The target is a class I SAM-dependent methyltransferase from Exiguobacterium. The nanobody site spans a helix bearing acidic and hydrophobic side chains, neighbouring strands, and several loops.

Target sequence: MHEQVTKKAARLDSLQRMPAEEVLSYLSLAPDDHVLDLGAGTGYLSLPLAPLVTRVFAADHDQSILDYLETKALKLGLTNVSPLLADFRKLPLANGTIDKTVASISLHEVSPLHDALTEIYRTLKPGGRFLCLELEKQATARGPRVTANEMEQSMRASGFNILEIVHPDSTIANQPVYIIIAKKEA

Starting nanobody: QVQLVESGGGLVQAGGSLRLSCAASGRTFNIRRMGWFRQAPGKERDIVAAILFSSGTTYYADSVKGRFTISRDNAKNTVYLQMNSLKPEDTAVYYCNAPGPPTRDDGDYESWGQGTQVTVSS

Modelled complex:
């Protein structure tokens, strides 16, 4: 594995994160679900998801990170994690095939955000759910952030109904986060 | 879809060697990796080795490290498993595996071969 990729993977694996089970508890996962993890990284949500559902599509734009994730899944005996090299604005997935989508600390990097939200909406089945987890916007924050209000408005404009907006006590990178749970109507 | 055909199994004495082959045919243009699994009688199918096509990265189960080598022929969509220093506990049906297409069409996200028997006598 290339040295630069190893350093990135190590940084991602060492990042302080709230327990994945706390995040996933908002989704009402079912054993028959097909789940899309948008911005899968080194598997923060993809790896805990895999034993709970039929299939996880682990999407990322970085092939080297997807290779790292796949070797972690194989070491854990998980064969139902499907790495998916993708631009989030044009997913290689058919309409209405995904039961649940999660995006953890990944949508703030997409420009324009609307294109990614349109693809999430398109790929979800009617009645499917989408969980968005992002860092709160803070005055001292590095890089672009999307506030919970901005994200909510963008999701509604893309056709989602908002089910819940949560500001948990738990953190990622020792920073506050928000979680939005949304639904594609039947 | 993708068809996988294993070959090269057989009976061999402990300490011996075998070389398994897995040829992929059909819709092969998006194969991301190929792997070898094995299933002994009464046991679950376990990972043995895998190779990722993007980088050539390899993975080996602890029980076979240093004895088995996975490799590929990029031009032919074929992977090989060179098995050296074979032990009776390596006796199993060996299966080749590749992920299915990246899109969800009919629910079949993996392809498996029919298997090839490897028997290691003491």

Residues are numbered sequentially along each chain, not by an antibody scheme. Every structure here is predicted and every outcome inferred from those predictions; nothing is measured.

Initially, the binder's CDR1 and CDR2 loops meet the target helix around Asp67 and Glu70, while CDR3 reaches target His34, Arg55 and Phe57. Each variant is compared with its parent, the best design so far, and mutations carry forward only when it becomes the new parent.

## P101N

Q: What does P101N do in CDR3?

A: Computed binding goes up, making this the new parent. Proline has no lasting contact, and asparagine only brushes target Pro83, so a freer backbone may be what helps.

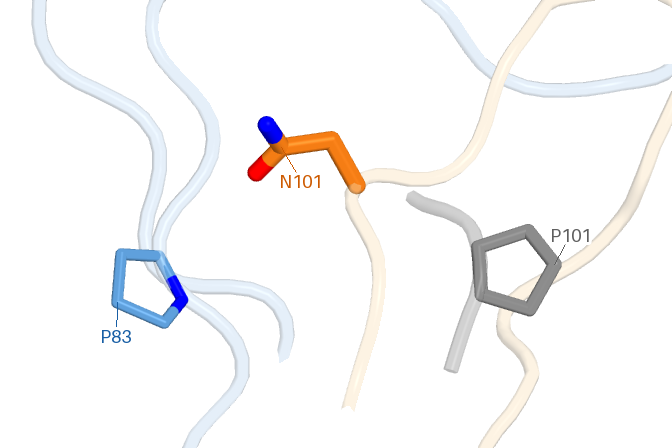
P101N beside target Pro83, with the old side chain gray, the new one orange and target residues blue. Dashes in these pictures mark polar contacts in a single prediction; the discussion ignores those that don't recur across predictions.

## L52N

Q: How does L52N fare in CDR2?

A: It ranks far lower. Leucine rests against target Asp67 and Glu70, whereas asparagine merely grazes Glu70 and Thr71. Despite its charges, this stretch of helix seems to suit a nonpolar partner.

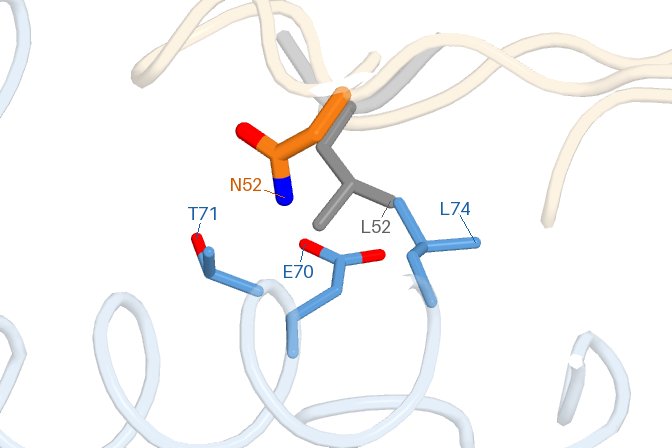
L52N near target Glu70, Thr71 and Leu74, with the parent overlaid on the new pose.

## T57R, Y59F, P102T, T103S

Q: What if CDR2's T57R and Y59F join CDR3's P102T and T103S?

A: The predicted effect is strongly negative. Binder Pro102's packing against target Leu84 and Leu93 gives way to glancing contacts, and position 59 loses target Leu74. The binder's unchanged Arg104 also loses its salt bridge to target Glu119. No mutation can be singled out.

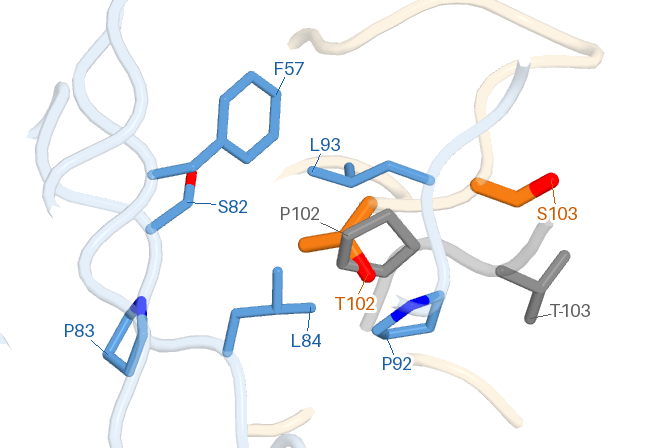
P102T and T103S near target Leu84, Pro92 and Leu93.

## L52Y, S54G, Y59A, P102R

Q: What comes of combining L52Y, S54G, Y59A and P102R?

A: Computed binding drops sharply. The original CDR2 residues line the target helix from Gln63 to Lys75. The variant cannot be placed reliably, so its contacts are unknown.

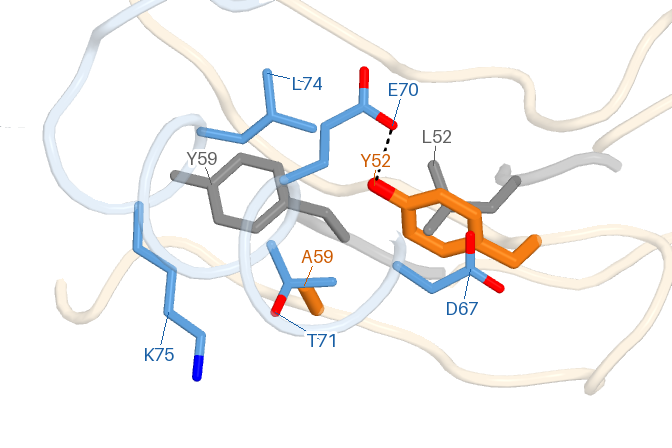
L52Y and Y59A with target Asp67, Glu70, Leu74 and Lys75.

## Y59W

Q: Does Y59W, with its larger ring, suit CDR2?

A: It is predicted to impair binding. Tryptophan keeps tyrosine's contacts with target Leu74 and Lys75 and adds Gly77, but binder Leu52, Ser54 and Arg104 each lose some packing. The extra bulk may shift the nanobody.

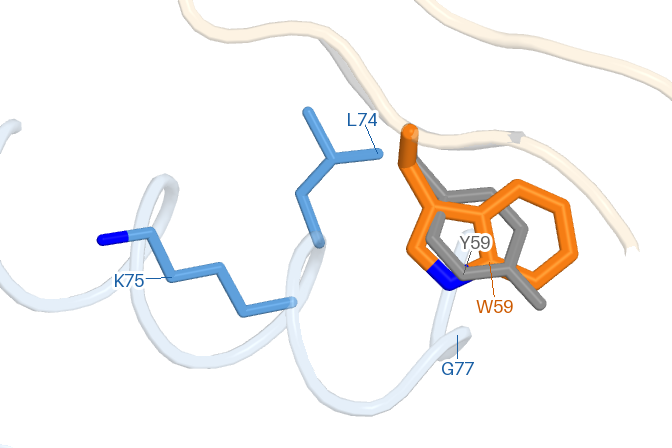
Y59W near target Leu74, Lys75 and Gly77, with the parent overlaid on the new pose.

## P99L

Q: What about P99L, early in CDR3?

A: This variant ranks higher and becomes the parent. Where proline makes no regular contact, leucine lightly touches target Arg55, Glu70 and Val81 through Pro83, perhaps filling a gap. Binder Thr103 also gains a backbone-to-backbone hydrogen bond with target Ala94.

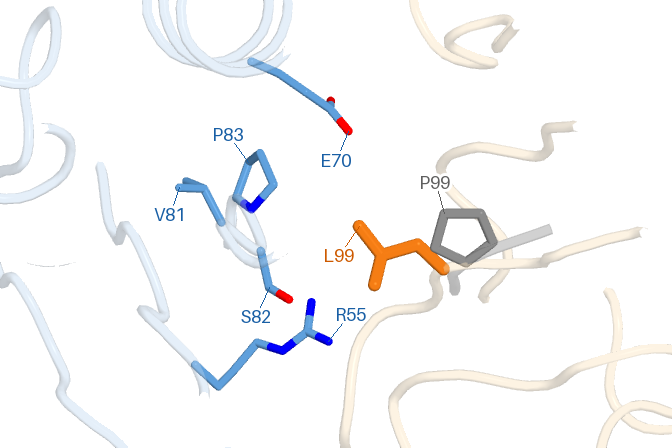
P99L among target Arg55, Glu70, Val81, Ser82 and Pro83.

## R33H, N101H, T103D, R104N

Q: How do R33H in CDR1 and N101H, T103D and R104N in CDR3 fare together?

A: The variant is expected to be a much weaker binder. Binder Arg33's salt bridge to target Glu70 becomes a hydrogen bond, Arg104's bridge to target Glu119 disappears, and position 103 releases target Ala94. Any of these losses could contribute.

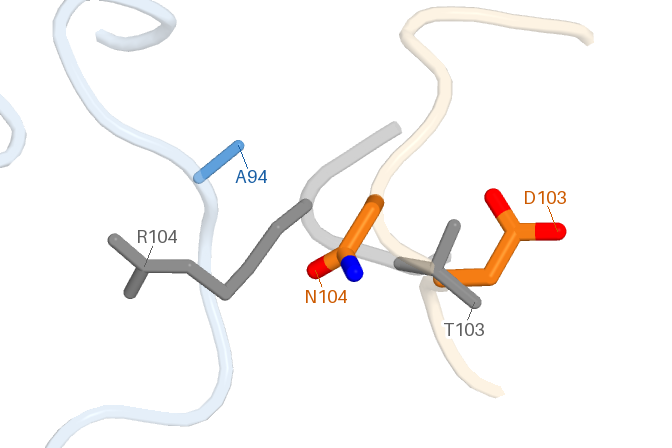
R104N and T103D near target Ala94, with the parent overlaid on the new pose.

## N30R

Q: What does the added charge of N30R do in CDR1?

A: Computed binding stays about level, and the parent stands. Neither asparagine nor arginine engages the target consistently.

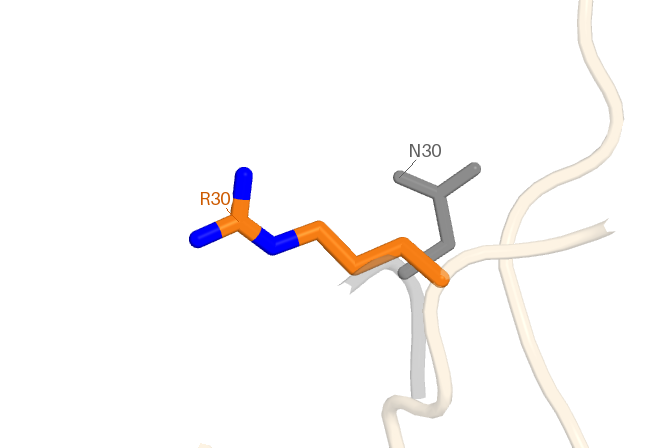
N30R, with no target residue close enough to draw.

## Y59W, R104D, Y109F, E110Y

Q: What happens when Y59W accompanies R104D, Y109F and E110Y?

A: The variant ranks far lower, and its placement is too uncertain to read contacts from. Aspartate at binder position 104 could repel target Glu119, while Phe109 lacks the hydroxyl for bonding to target His34 and Tyr110 the charge for pairing with target Arg55.

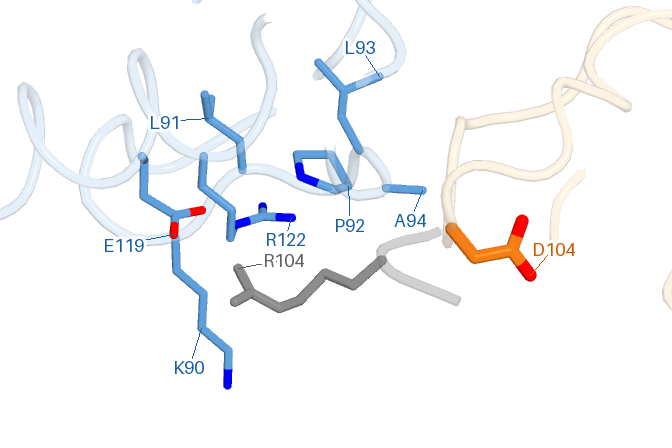
R104D near target Glu119 and Arg122, with the variant overlaid on the parent's pose.

## Y59E, R104Q, Y109F, E110L

Q: Where do Y59E, R104Q, Y109F and E110L take the design?

A: Computed binding goes down steeply. Binder Gln104 keeps the hydrogen bond to target Leu91's backbone, but the salt bridges from positions 104 and 110 vanish, and Phe109 disengages. A new bridge from binder Asp108 to target Arg55 apparently cannot compensate.

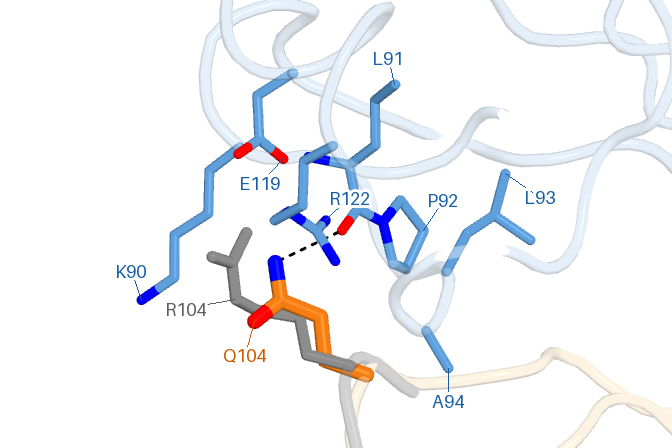
R104Q near target Leu91, Pro92 and Glu119.

## N101Y

Q: How does the aromatic mutation N101Y affect CDR3?

A: The predicted effect is negative. Asparagine skims target Pro83 and Leu84, while tyrosine settles against nothing on the target. The ring may fit this loop poorly.

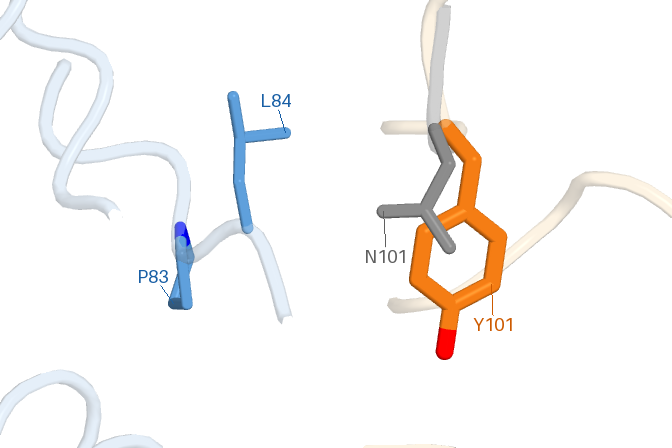
N101Y beside target Pro83 and Leu84.

## N30R, R32N, D106N, G107P

Q: What follows from N30R and R32N in CDR1 with D106N and G107P in CDR3?

A: Together they are predicted to improve binding, and all pass into the new parent. Binder Pro107 brushes target Thr97 and Asn101 settles against target Leu84. Yet position 32 loosens from target Pro83, Arg104 loses target Lys90 and Leu91, and positions 30 and 106 remain unengaged. These mixed contacts don't explain the gain.

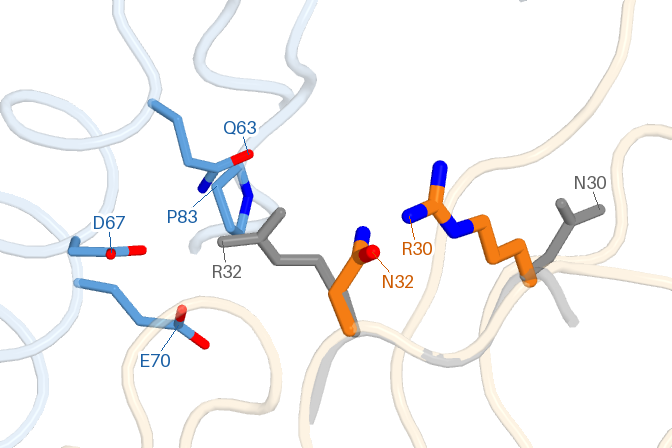
R32N and N30R with target Gln63, Asp67, Glu70 and Pro83.

## L52I

Q: Does moving a side-chain branch with L52I matter?

A: The ranking hardly moves, so leucine stays. Isoleucine loses target Asp67 but still leans on Glu70, suggesting that nonpolar character matters more than exact shape.

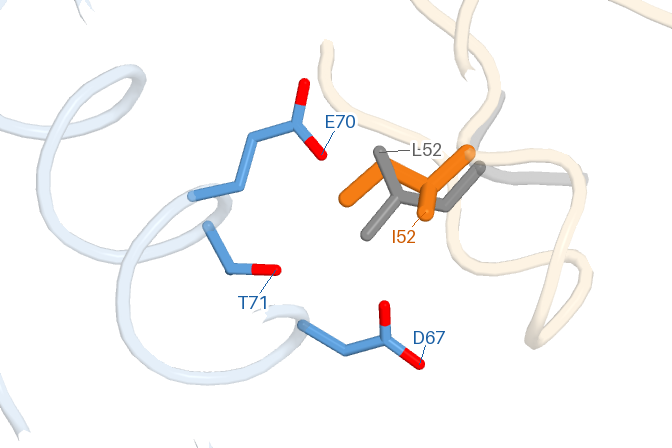
L52I beside target Asp67, Glu70 and Thr71.

## R33K

Q: What does R33K, which keeps the positive charge, do in CDR1?

A: It is predicted to impair binding severely. Lysine retains the salt bridge to target Glu70, but binder Leu52 and Ser54 lose contacts at the helix's Gln63 and Asp67 end. Arginine's longer reach and broader tip may help position the nanobody.

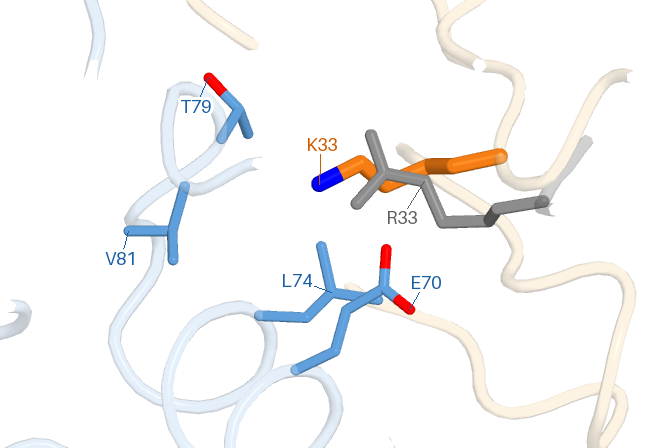
R33K near target Glu70, Leu74, Thr79 and Val81.

## S54F

Q: How does CDR2 respond to S54F?

A: The predicted effect is roughly neutral, and serine stays. Phenylalanine keeps contact with target Gln63 and trades serine's hydrogen bond to Asp67 for packing, apparently an even exchange.

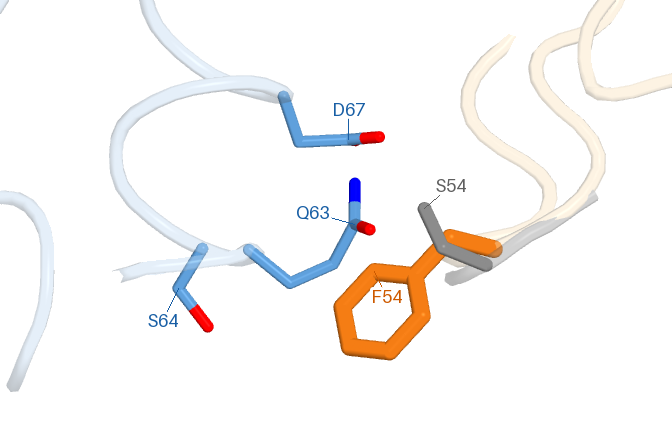
S54F beside target Gln63, Ser64 and Asp67.

## Y59V

Q: What if Y59V removes the ring at position 59?

A: The variant ranks about the same and is not kept. Valine loses the hydrogen bond to target Leu74's backbone but still contacts Leu74 and Lys75, adding Thr71. The ring appears dispensable.

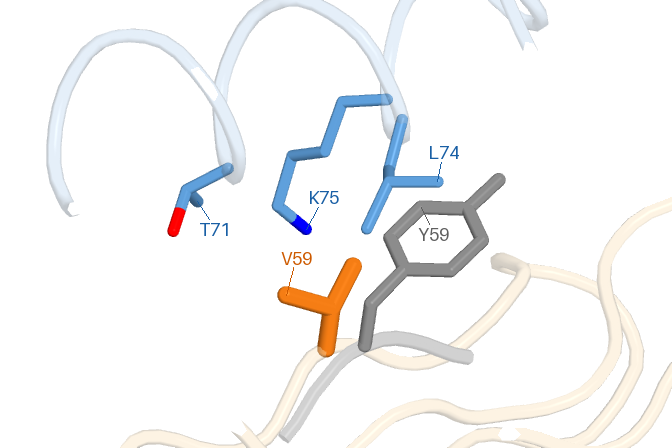
Y59V against target Thr71, Leu74 and Lys75.

## S54Y

Q: What does S54Y, with both ring and hydroxyl, bring?

A: Computed binding is essentially unchanged, as is the parent. Tyrosine lies against target Gln63 and Asp67 without serine's hydrogen bond, again suggesting that packing can replace it.

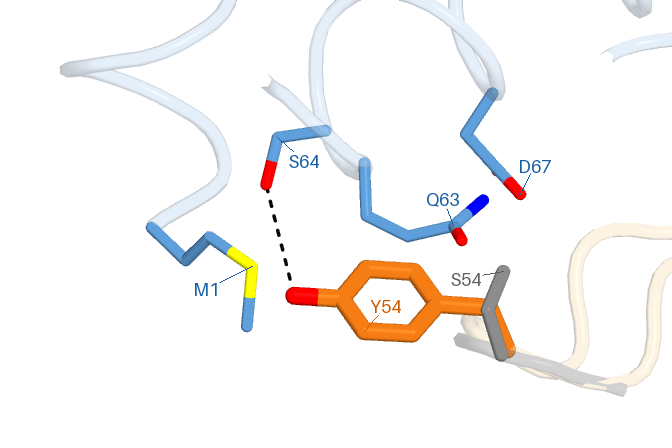
S54Y near target Met1, Gln63, Ser64 and Asp67.

## R33Y, L52N, L99Y, R104V

Q: What results from R33Y, L52N, L99Y and R104V?

A: A far weaker binder is expected, with no dependable model of the complex. The set removes the arginines that pair with target Glu70 and Glu119 and includes L52N, already unfavorable alone, but their shares cannot be separated.

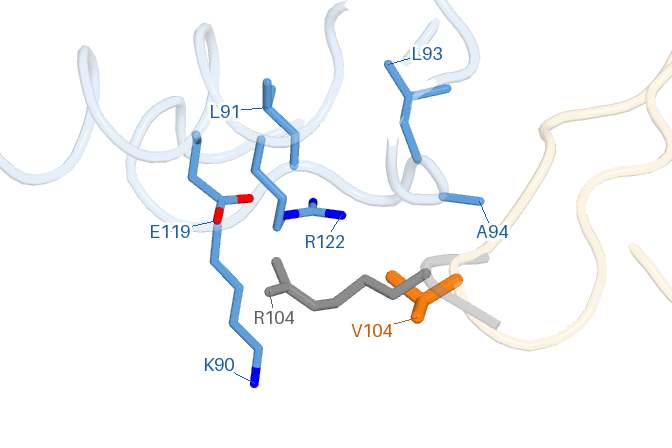
R104V with target Lys90, Leu91, Glu119 and Arg122.

## What the predictions favor

The best design carries N30R, R32N, P99L, P101N, D106N and G107P. It ranks far higher than the start, and its interface is confidently predicted.

Final sequence: QVQLVESGGGLVQAGGSLRLSCAASGRTFRINRMGWFRQAPGKERDIVAAILFSSGTTYYADSVKGRFTISRDNAKNTVYLQMNSLKPEDTAVYYCNALGNPTRDNPDYESWGQGTQVTVSS

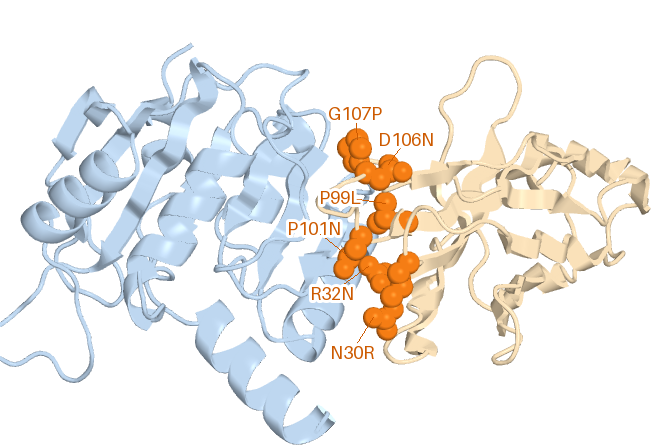
The final complex, with the target pale blue, the binder pale orange and side chains that differ from the start as orange spheres.

Along the target helix, the predictions favor arginine at binder position 33, paired with target Glu70, and leucine or isoleucine at 52. Position 54 accepts serine, phenylalanine or tyrosine, and 59 takes tyrosine or valine against target Leu74 and Lys75. The binder's framework Phe37 and Ile47 cover target Thr79.

In CDR3, they favor Leu99 and Asn101 over prolines. They also appear to favor binder Arg104 opposite target Glu119, Tyr109 at target His34, Arg55 and Phe57, and Glu110 opposite target Arg55, although these are only ever mutated in groups.

The predictions argue against lysine at binder position 33, asparagine at 52, tryptophan at 59, tyrosine at 101, and combinations that strip away the salt bridges.